Target, an HTH marR-type domain-containing protein: MTSSASDGPSRRHWTFLTNHTHVLLCLTEGTESTVRELARRVDITERAVQMILADLVEEGYVTKTRVGRRNTYTVNPEGRLRHPLESHHTVGDLLAALR

Starting nanobody binder, numbered sequentially along the chain: QVQLQESGGGLVQPGSSLRLSCAASGFLFDRIDMHWVRQAPGKGPEWVSIINSGSGYINYATSVKGRFSISRDNPSKTLYLQMNSLRPEDSAVYYCARPKLRLKEVDLNDLSLIYRGQGTQVTVSS

This is the structural model for those sequences.
Amino acid sequence: MTSSASDGPSRRHWTFLTNHTHVLLCLTEGTESTVRELARRVDITERAVQMILADLVEEGYVTKTRVGRRNTYTVNPEGRLRHPLESHHTVGDLLAALR
Amino acid sequence: QVQLQESGGGLVQPGSSLRLSCAASGFLFDRIDMHWVRQAPGKGPEWVSIINSGSGYINYATSVKGRFSISRDNPSKTLYLQMNSLRPEDSAVYYCARPKLRLKEVDLNDLSLIYRGQGTQVTVSS
Repeated sequence: MTSSASDGPSRRHWTFLTNHTHVLLCLTEGTESTVRELARRVDITERAVQMILADLVEEGYVTKTRVGRRNTYTVNPEGRLRHPLESHHTVGDLLAALR
Repeated sequence: QVQLQESGGGLVQPGSSLRLSCAASGFLFDRIDMHWVRQAPGKGPEWVSIINSGSGYINYATSVKGRFSISRDNPSKTLYLQMNSLRPEDSAVYYCARPKLRLKEVDLNDLSLIYRGQGTQVTVSS
């Protein structure tokens, strides 16, 4: 199985933003917010998605929301970014820049 | 602060349609998932539908799926619920809702954990 059409398997791969940001982006613009679908879109394991969601929920960036028999994850756009270099900006600011 | 105001309810016959509206203010409407929740007299609240901030994810309670349609207009900060083929069991007060954030978990069936308006009454009777 090939990894991606453009890159193939890569020895080293980095992006400007962490997968926490990628998950947040998917939650605001995705078609589905199940762990399985998030893992597919971010291209990481379901366990990694679960760990990221747990981090985001613990720190108040995401609220786990029960909707009938299902759960979804609601982004808090007013949460301030964590790193001191970024902390005068919010999640909402970050995600707006990426639209 | 957070304000939600529902409208469009009324008394209708079974099989009729109604369109509910919800005017939102005091928060970043275009960045928040929105919901409809309803409560019939003497019953617990019932989650009805969700639409996420970008409208890419929509879902419904099984009791209304195929009959109700949720939509939003982010520029006007308005949420809608189109209700078709109304039945007597759809009679309830309908609330436009969003979860209270900064909580780890919220159940939309718990009115104490959500922001909502005063509600709009829908009554379906023959």

All structures and binding effects described here are predicted by computation; none has been measured.

Binder D33 lies against target T74 and hydrogen-bonds to it, while binder S53 grazes target T28. Is complex formation favoured or disfavoured by D33E with S53P?

Prediction: Neither, so the starting design stays. Both new residues keep the old contacts. Additions elsewhere, including a salt bridge from binder R31 to target D93, bring no evident benefit.

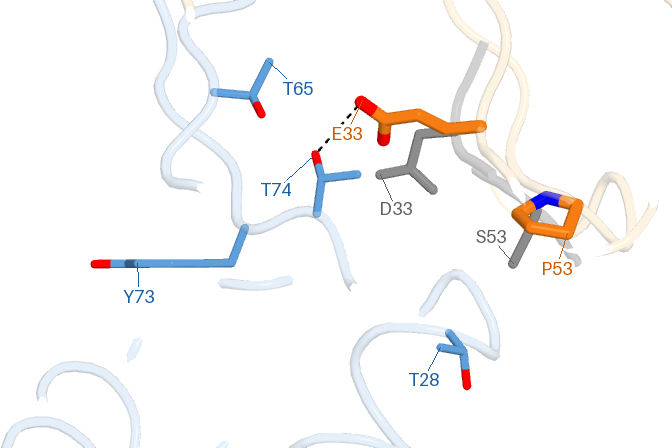
D33E and S53P near target T28 and T74, with old side chains gray, new ones orange and target residues blue. Dashes in these pictures mark polar contacts in a single prediction; the text counts only contacts that most of the models share.

Binder L108, in CDR3, rests on target T65 and V67 and pairs its backbone with target R66. Is the L108H mutant likely to gain or lose affinity?

Prediction: Likely to lose a great deal. The mutant cannot be placed reliably on the target. Polar histidine is probably a poor substitute for leucine against the methyl groups of this strand.

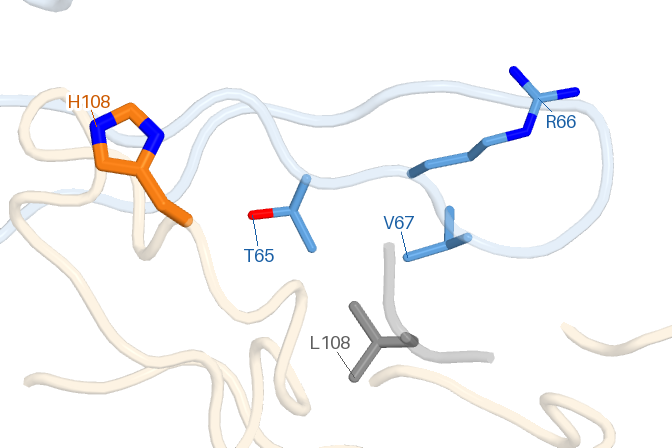
L108H laid onto the earlier design's pose, beside target T65, R66 and V67.

Binder D33 hydrogen-bonds to target T74. Is the mutant with D33E alone predicted to bind more strongly?

Prediction: No, it appears comparable and is not kept. Glutamate preserves the bond and the packing, suggesting that either acid can serve the threonine's hydroxyl.

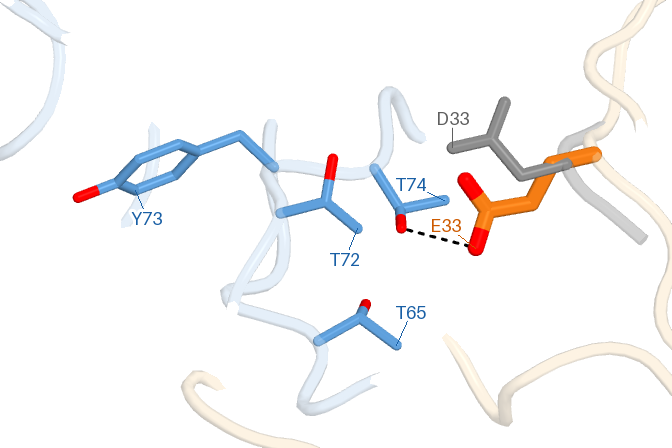
D33E beside target T65, T72, Y73 and T74.

Binder L101 sits against target T74 and N76. Were the binder to carry L101D, how would it fare relative to the best design so far?

Prediction: Likely far worse, with no dependable bound structure. Aspartate removes nonpolar surface and probably puts a charge where shedding water is costly.

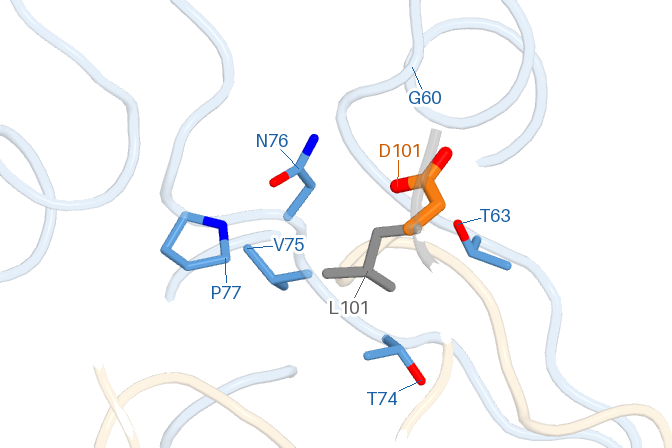
L101D laid onto the earlier design's pose, near target T63, T74 and N76.

Binder K100 makes only glancing contact with target T63. Which label fits K100N: beneficial, detrimental or neutral?

Prediction: Beneficial, and K100N is carried forward. Asparagine has the same faint contact, so local packing does not explain the gain. Binder R31 acquires a salt bridge to target D93, but that also appears in the first mutant without benefit. An effect on CDR3 shape is possible.

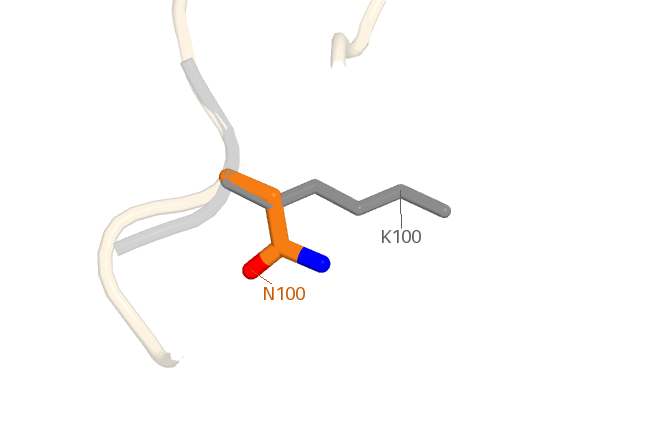
K100N, with no target residue close enough to be drawn.

Binder V106 leans on target T63 and forms backbone hydrogen bonds with target K64 and R66. Would V106Y hurt binding?

Prediction: Yes, it is expected to hurt badly, and no convincing complex emerges. Valine favours an extended backbone and takes little room, whereas tyrosine may crowd the paired strands apart.

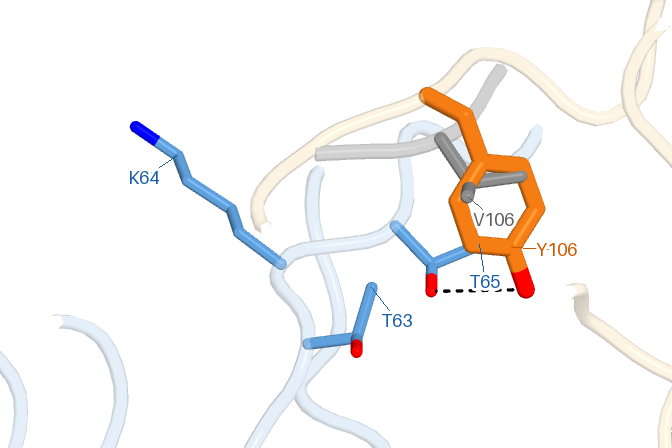
V106Y beside target T63, K64 and T65.

Binder N100 only brushes target T63. Is complex formation favoured or disfavoured by N100Q?

Prediction: Disfavoured. Glutamine brushes the same residue, leaving the contacts uninformative. Since asparagine outperforms both lysine and glutamine, the loop may prefer a shorter polar side chain here.

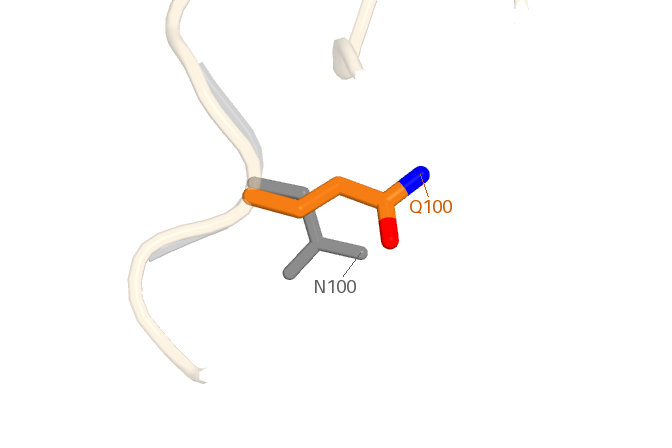
N100Q, with no target residue near enough to show.

Binder K104 lies along target V57 and E58, forms a salt bridge with the latter, and pairs its backbone with target K64. Is K104Q likely to gain or lose affinity?

Prediction: Likely to lose heavily. Glutamine retains the backbone bond and the contact with target V57 but lets go of target E58. The bridge from binder R31 to target D93 also disappears. Losing the positive charge opposite the glutamate is the likeliest cause.

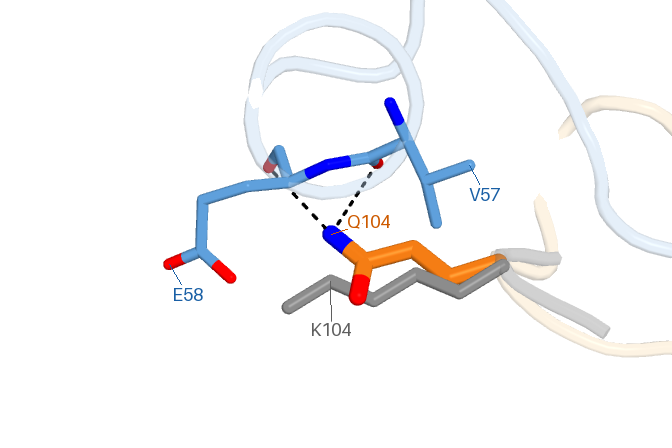
K104Q beside target V57 and E58.

Binder N52 hydrogen-bonds to the backbone of target T28, and binder V106 touches target T63. Is the mutant with N52L and V106I predicted to bind more strongly?

Prediction: No, it appears to bind more weakly. Leucine only skims target L27 through G30, while isoleucine keeps valine's contacts and adds target T65. The missing hydrogen bond is a plausible cause, although neither mutation is tested alone.

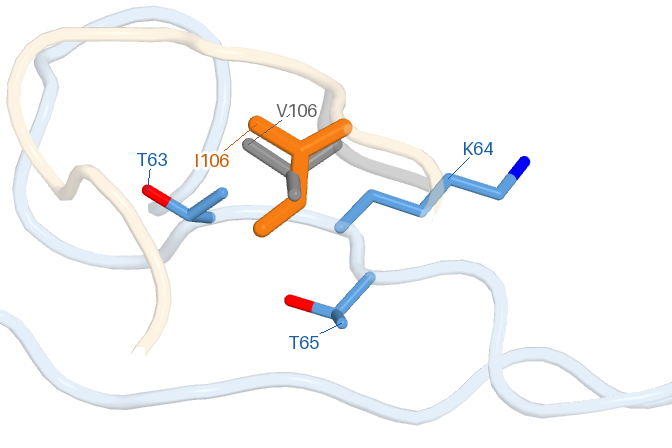
V106I beside target T63, K64 and T65.

Binder L28 just reaches target E78. Binder L101 covers target T74 and N76, and its backbone bonds to target T63. How would a binder carrying L28Y and L101Y fare against the best design so far?

Prediction: Likely far worse. There is no trustworthy bound arrangement from which to read contacts. Tyrosine may be too bulky at binder position 101, but either mutation could be responsible.

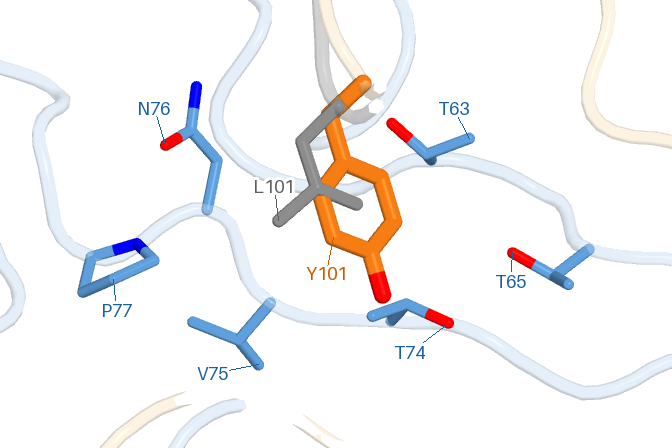
L101Y laid onto the earlier design's pose, near target T63, T74 and N76.

Binder D33 rests on target T74, and binder S53 scarcely meets target T28. Is D33H with S53P beneficial, detrimental or neutral?

Prediction: Beneficial, and both mutations join K100N. Histidine stays on target T74, proline settles against target T28, and binder N52 gains a hydrogen bond to the backbone of target G30. Proline may steady CDR2 while histidine covers the threonine. S53P makes no difference alongside D33E earlier, which hints at a role for histidine without isolating it.

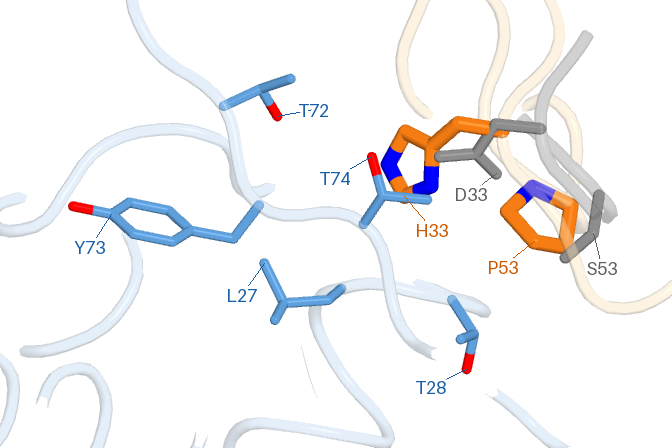
D33H and S53P near target L27, T28, T72 and T74.

Binder I32 contacts target P77, and binder D107 contacts target R66. Would I32W with D107Y hurt binding?

Prediction: Yes, it is predicted to hurt. Both contacts persist and tryptophan adds target E78, but binder N52 loses its bond to target G30, and binder P99 and K104 lose some packing. The larger rings may shift the binder, and removing an acid beside target R66 may also cost something.

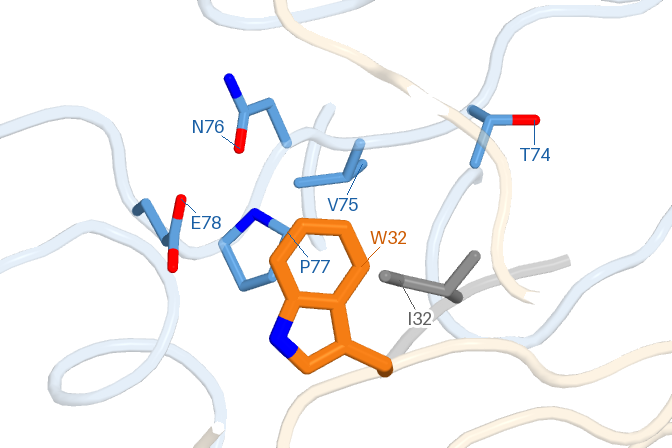
I32W beside target N76, P77 and E78.

Binder V106 still sits on target T63, with backbone bonds to target K64 and R66. Now that D33H and S53P are present, is complex formation favoured or disfavoured by V106Y?

Prediction: Strongly disfavoured, again without a reliable placement. The changes in the other loops apparently make no room for a ring on this strand.

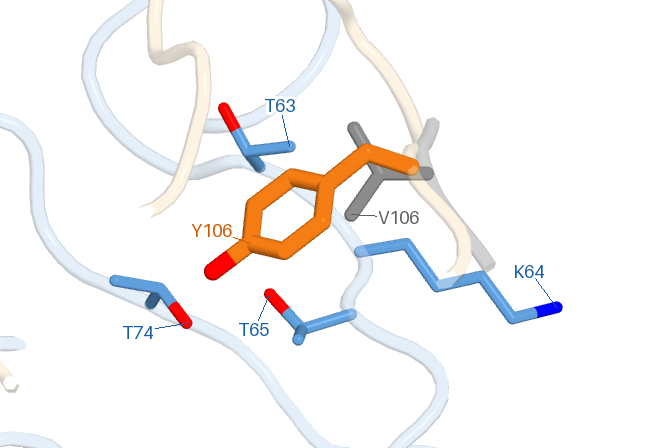
V106Y near target T63, K64, T65 and T74.

Binder H33 lies against target T74, and binder D107 against target R66. Is H33F with D107Y likely to gain or lose affinity?

Prediction: Likely to lose affinity. Both contacts remain, phenylalanine also reaches target G30, and binder N52 moves its hydrogen bond from target G30 to E29. Both mutants containing D107Y fall behind, which casts suspicion on the lost acid, though histidine's polarity may matter too.

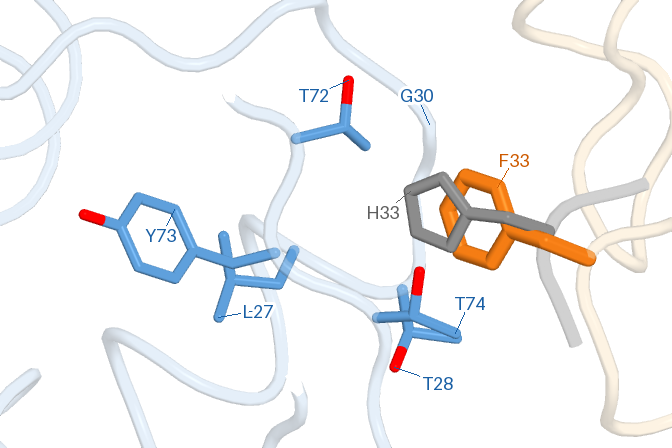
H33F near target T28, G30 and T74.

Binder R31 touches target P77 and A96 and lies near target R99. Is the R31Y mutant predicted to bind more strongly?

Prediction: Yes, it appears to, and R31Y is kept. Tyrosine fits against target P77, L95 and R99. It probably relieves repulsion between the two arginines while offering a ring to nonpolar surface.

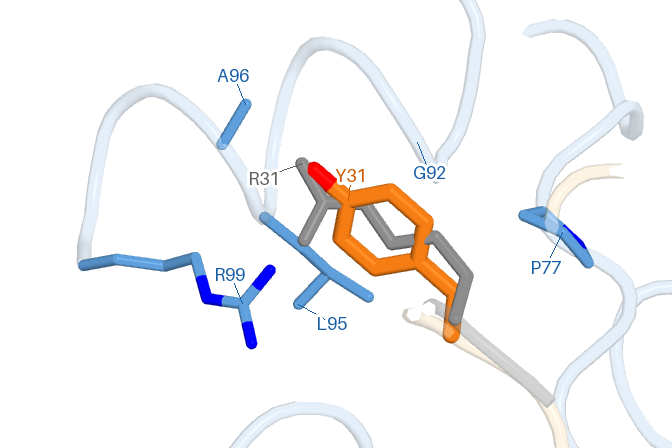
R31Y among target P77, L95, A96 and R99.

Binder H33 contacts target T74, and binder N52 now bonds to the backbone of target L27 and G30. Were the binder to carry H33E and N52S, how would it fare?

Prediction: Likely far worse than the best design so far. Glutamate hydrogen-bonds to target T72 and T74, and serine keeps the bond to target G30 but not L27. Binder G54 loses its backbone bond to target T28, and binder L108 leaves target V67. The new polar contacts, including further backbone bonds to target G30, may not repay these losses or the cost of burying an acid.

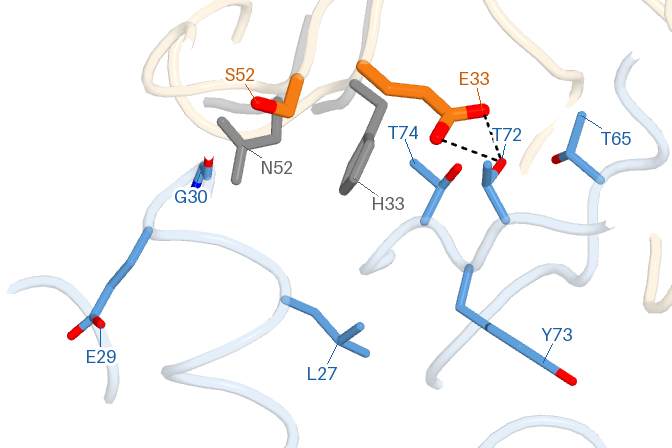
H33E and N52S near target L27, G30, T72 and T74.

Binder Y57 lies across target T31 and S33, and binder L101 across target T74 and N76. Which label fits Y57V with L101F: beneficial, detrimental or neutral?

Prediction: Severely detrimental. Valine holds only target T31, while phenylalanine adds target T63 and V75. Binder N52 and G54 lose their bonds to the target backbone, suggesting that CDR2 is dislodged, though either mutation could be the cause.

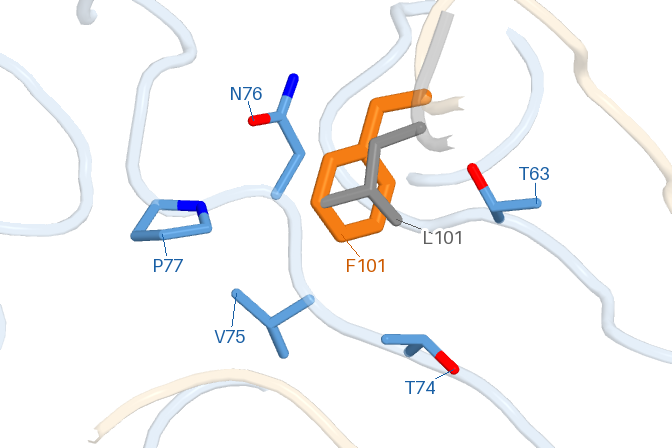
L101F beside target T63, T74, V75 and N76.

Binder N52 bonds to the backbone of target L27 and G30, and binder E105 rests against target K64. Would N52Q with E105Q hurt binding?

Prediction: Yes, it is expected to hurt. Binder Q52 bonds to target S33 and the backbone of target C26, L27 and E29, while binder Q105 hardly reaches target T63 and K64. Lost attraction to the lysine may outweigh the new bonds, or the longer side chain at binder position 52 may fit with strain.

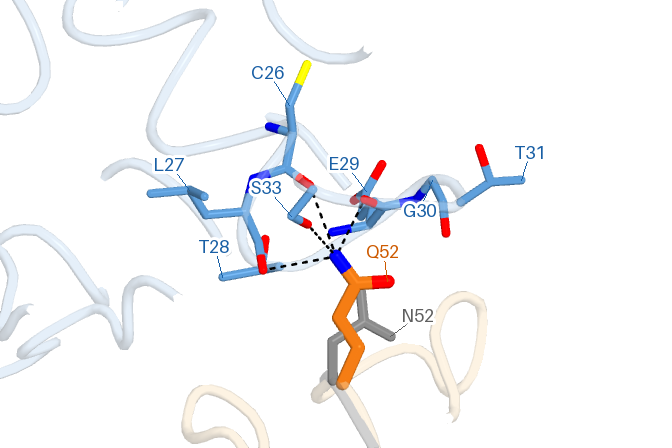
N52Q near target C26, L27, E29 and S33.

The best design overall carries R31Y, D33H, S53P and K100N, and is predicted to bind far better than the starting nanobody: QVQLQESGGGLVQPGSSLRLSCAASGFLFDYIHMHWVRQAPGKGPEWVSIINPGSGYINYATSVKGRFSISRDNPSKTLYLQMNSLRPEDSAVYYCARPNLRLKEVDLNDLSLIYRGQGTQVTVSS

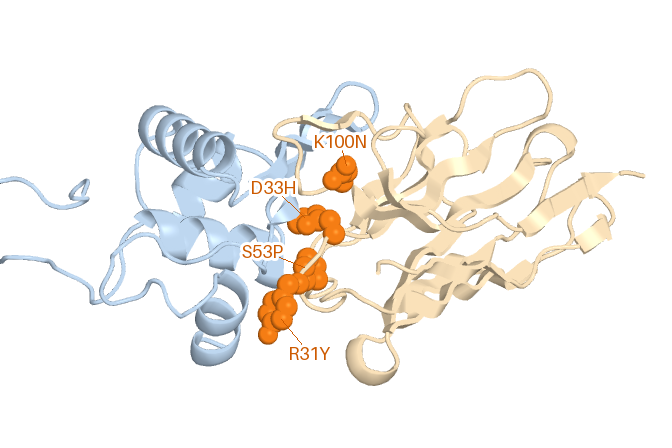
The final complex, with the target pale blue, the binder pale orange and side chains that differ from the start as orange spheres.

The predictions favour a binder whose CDR3 pairs its backbone with target K64 and R66. Around that pairing, they prefer aliphatic side chains at binder L101, V106 and L108, and a positive charge at binder K104 facing target E58. Asparagine is the best residue tried at binder position 100, for reasons the contacts do not reveal. The acids at binder E105 and D107 seem worth keeping beside target K64 and R66, although that evidence comes from paired mutations.

In the other loops, the predictions favour an uncharged aromatic residue at binder position 31 against target P77, L95 and R99. They also favour binder H33 and P53 together on target T74 and T28, and probably binder N52 bonding to the target backbone. They argue against a positive charge near target R99, an acid at binder position 101, a neutral replacement at 104, and a bulky or polar ring at 106 or 108. Extra contacts alone are a poor guide, since several mutants add them while disturbing others and are predicted to bind more weakly.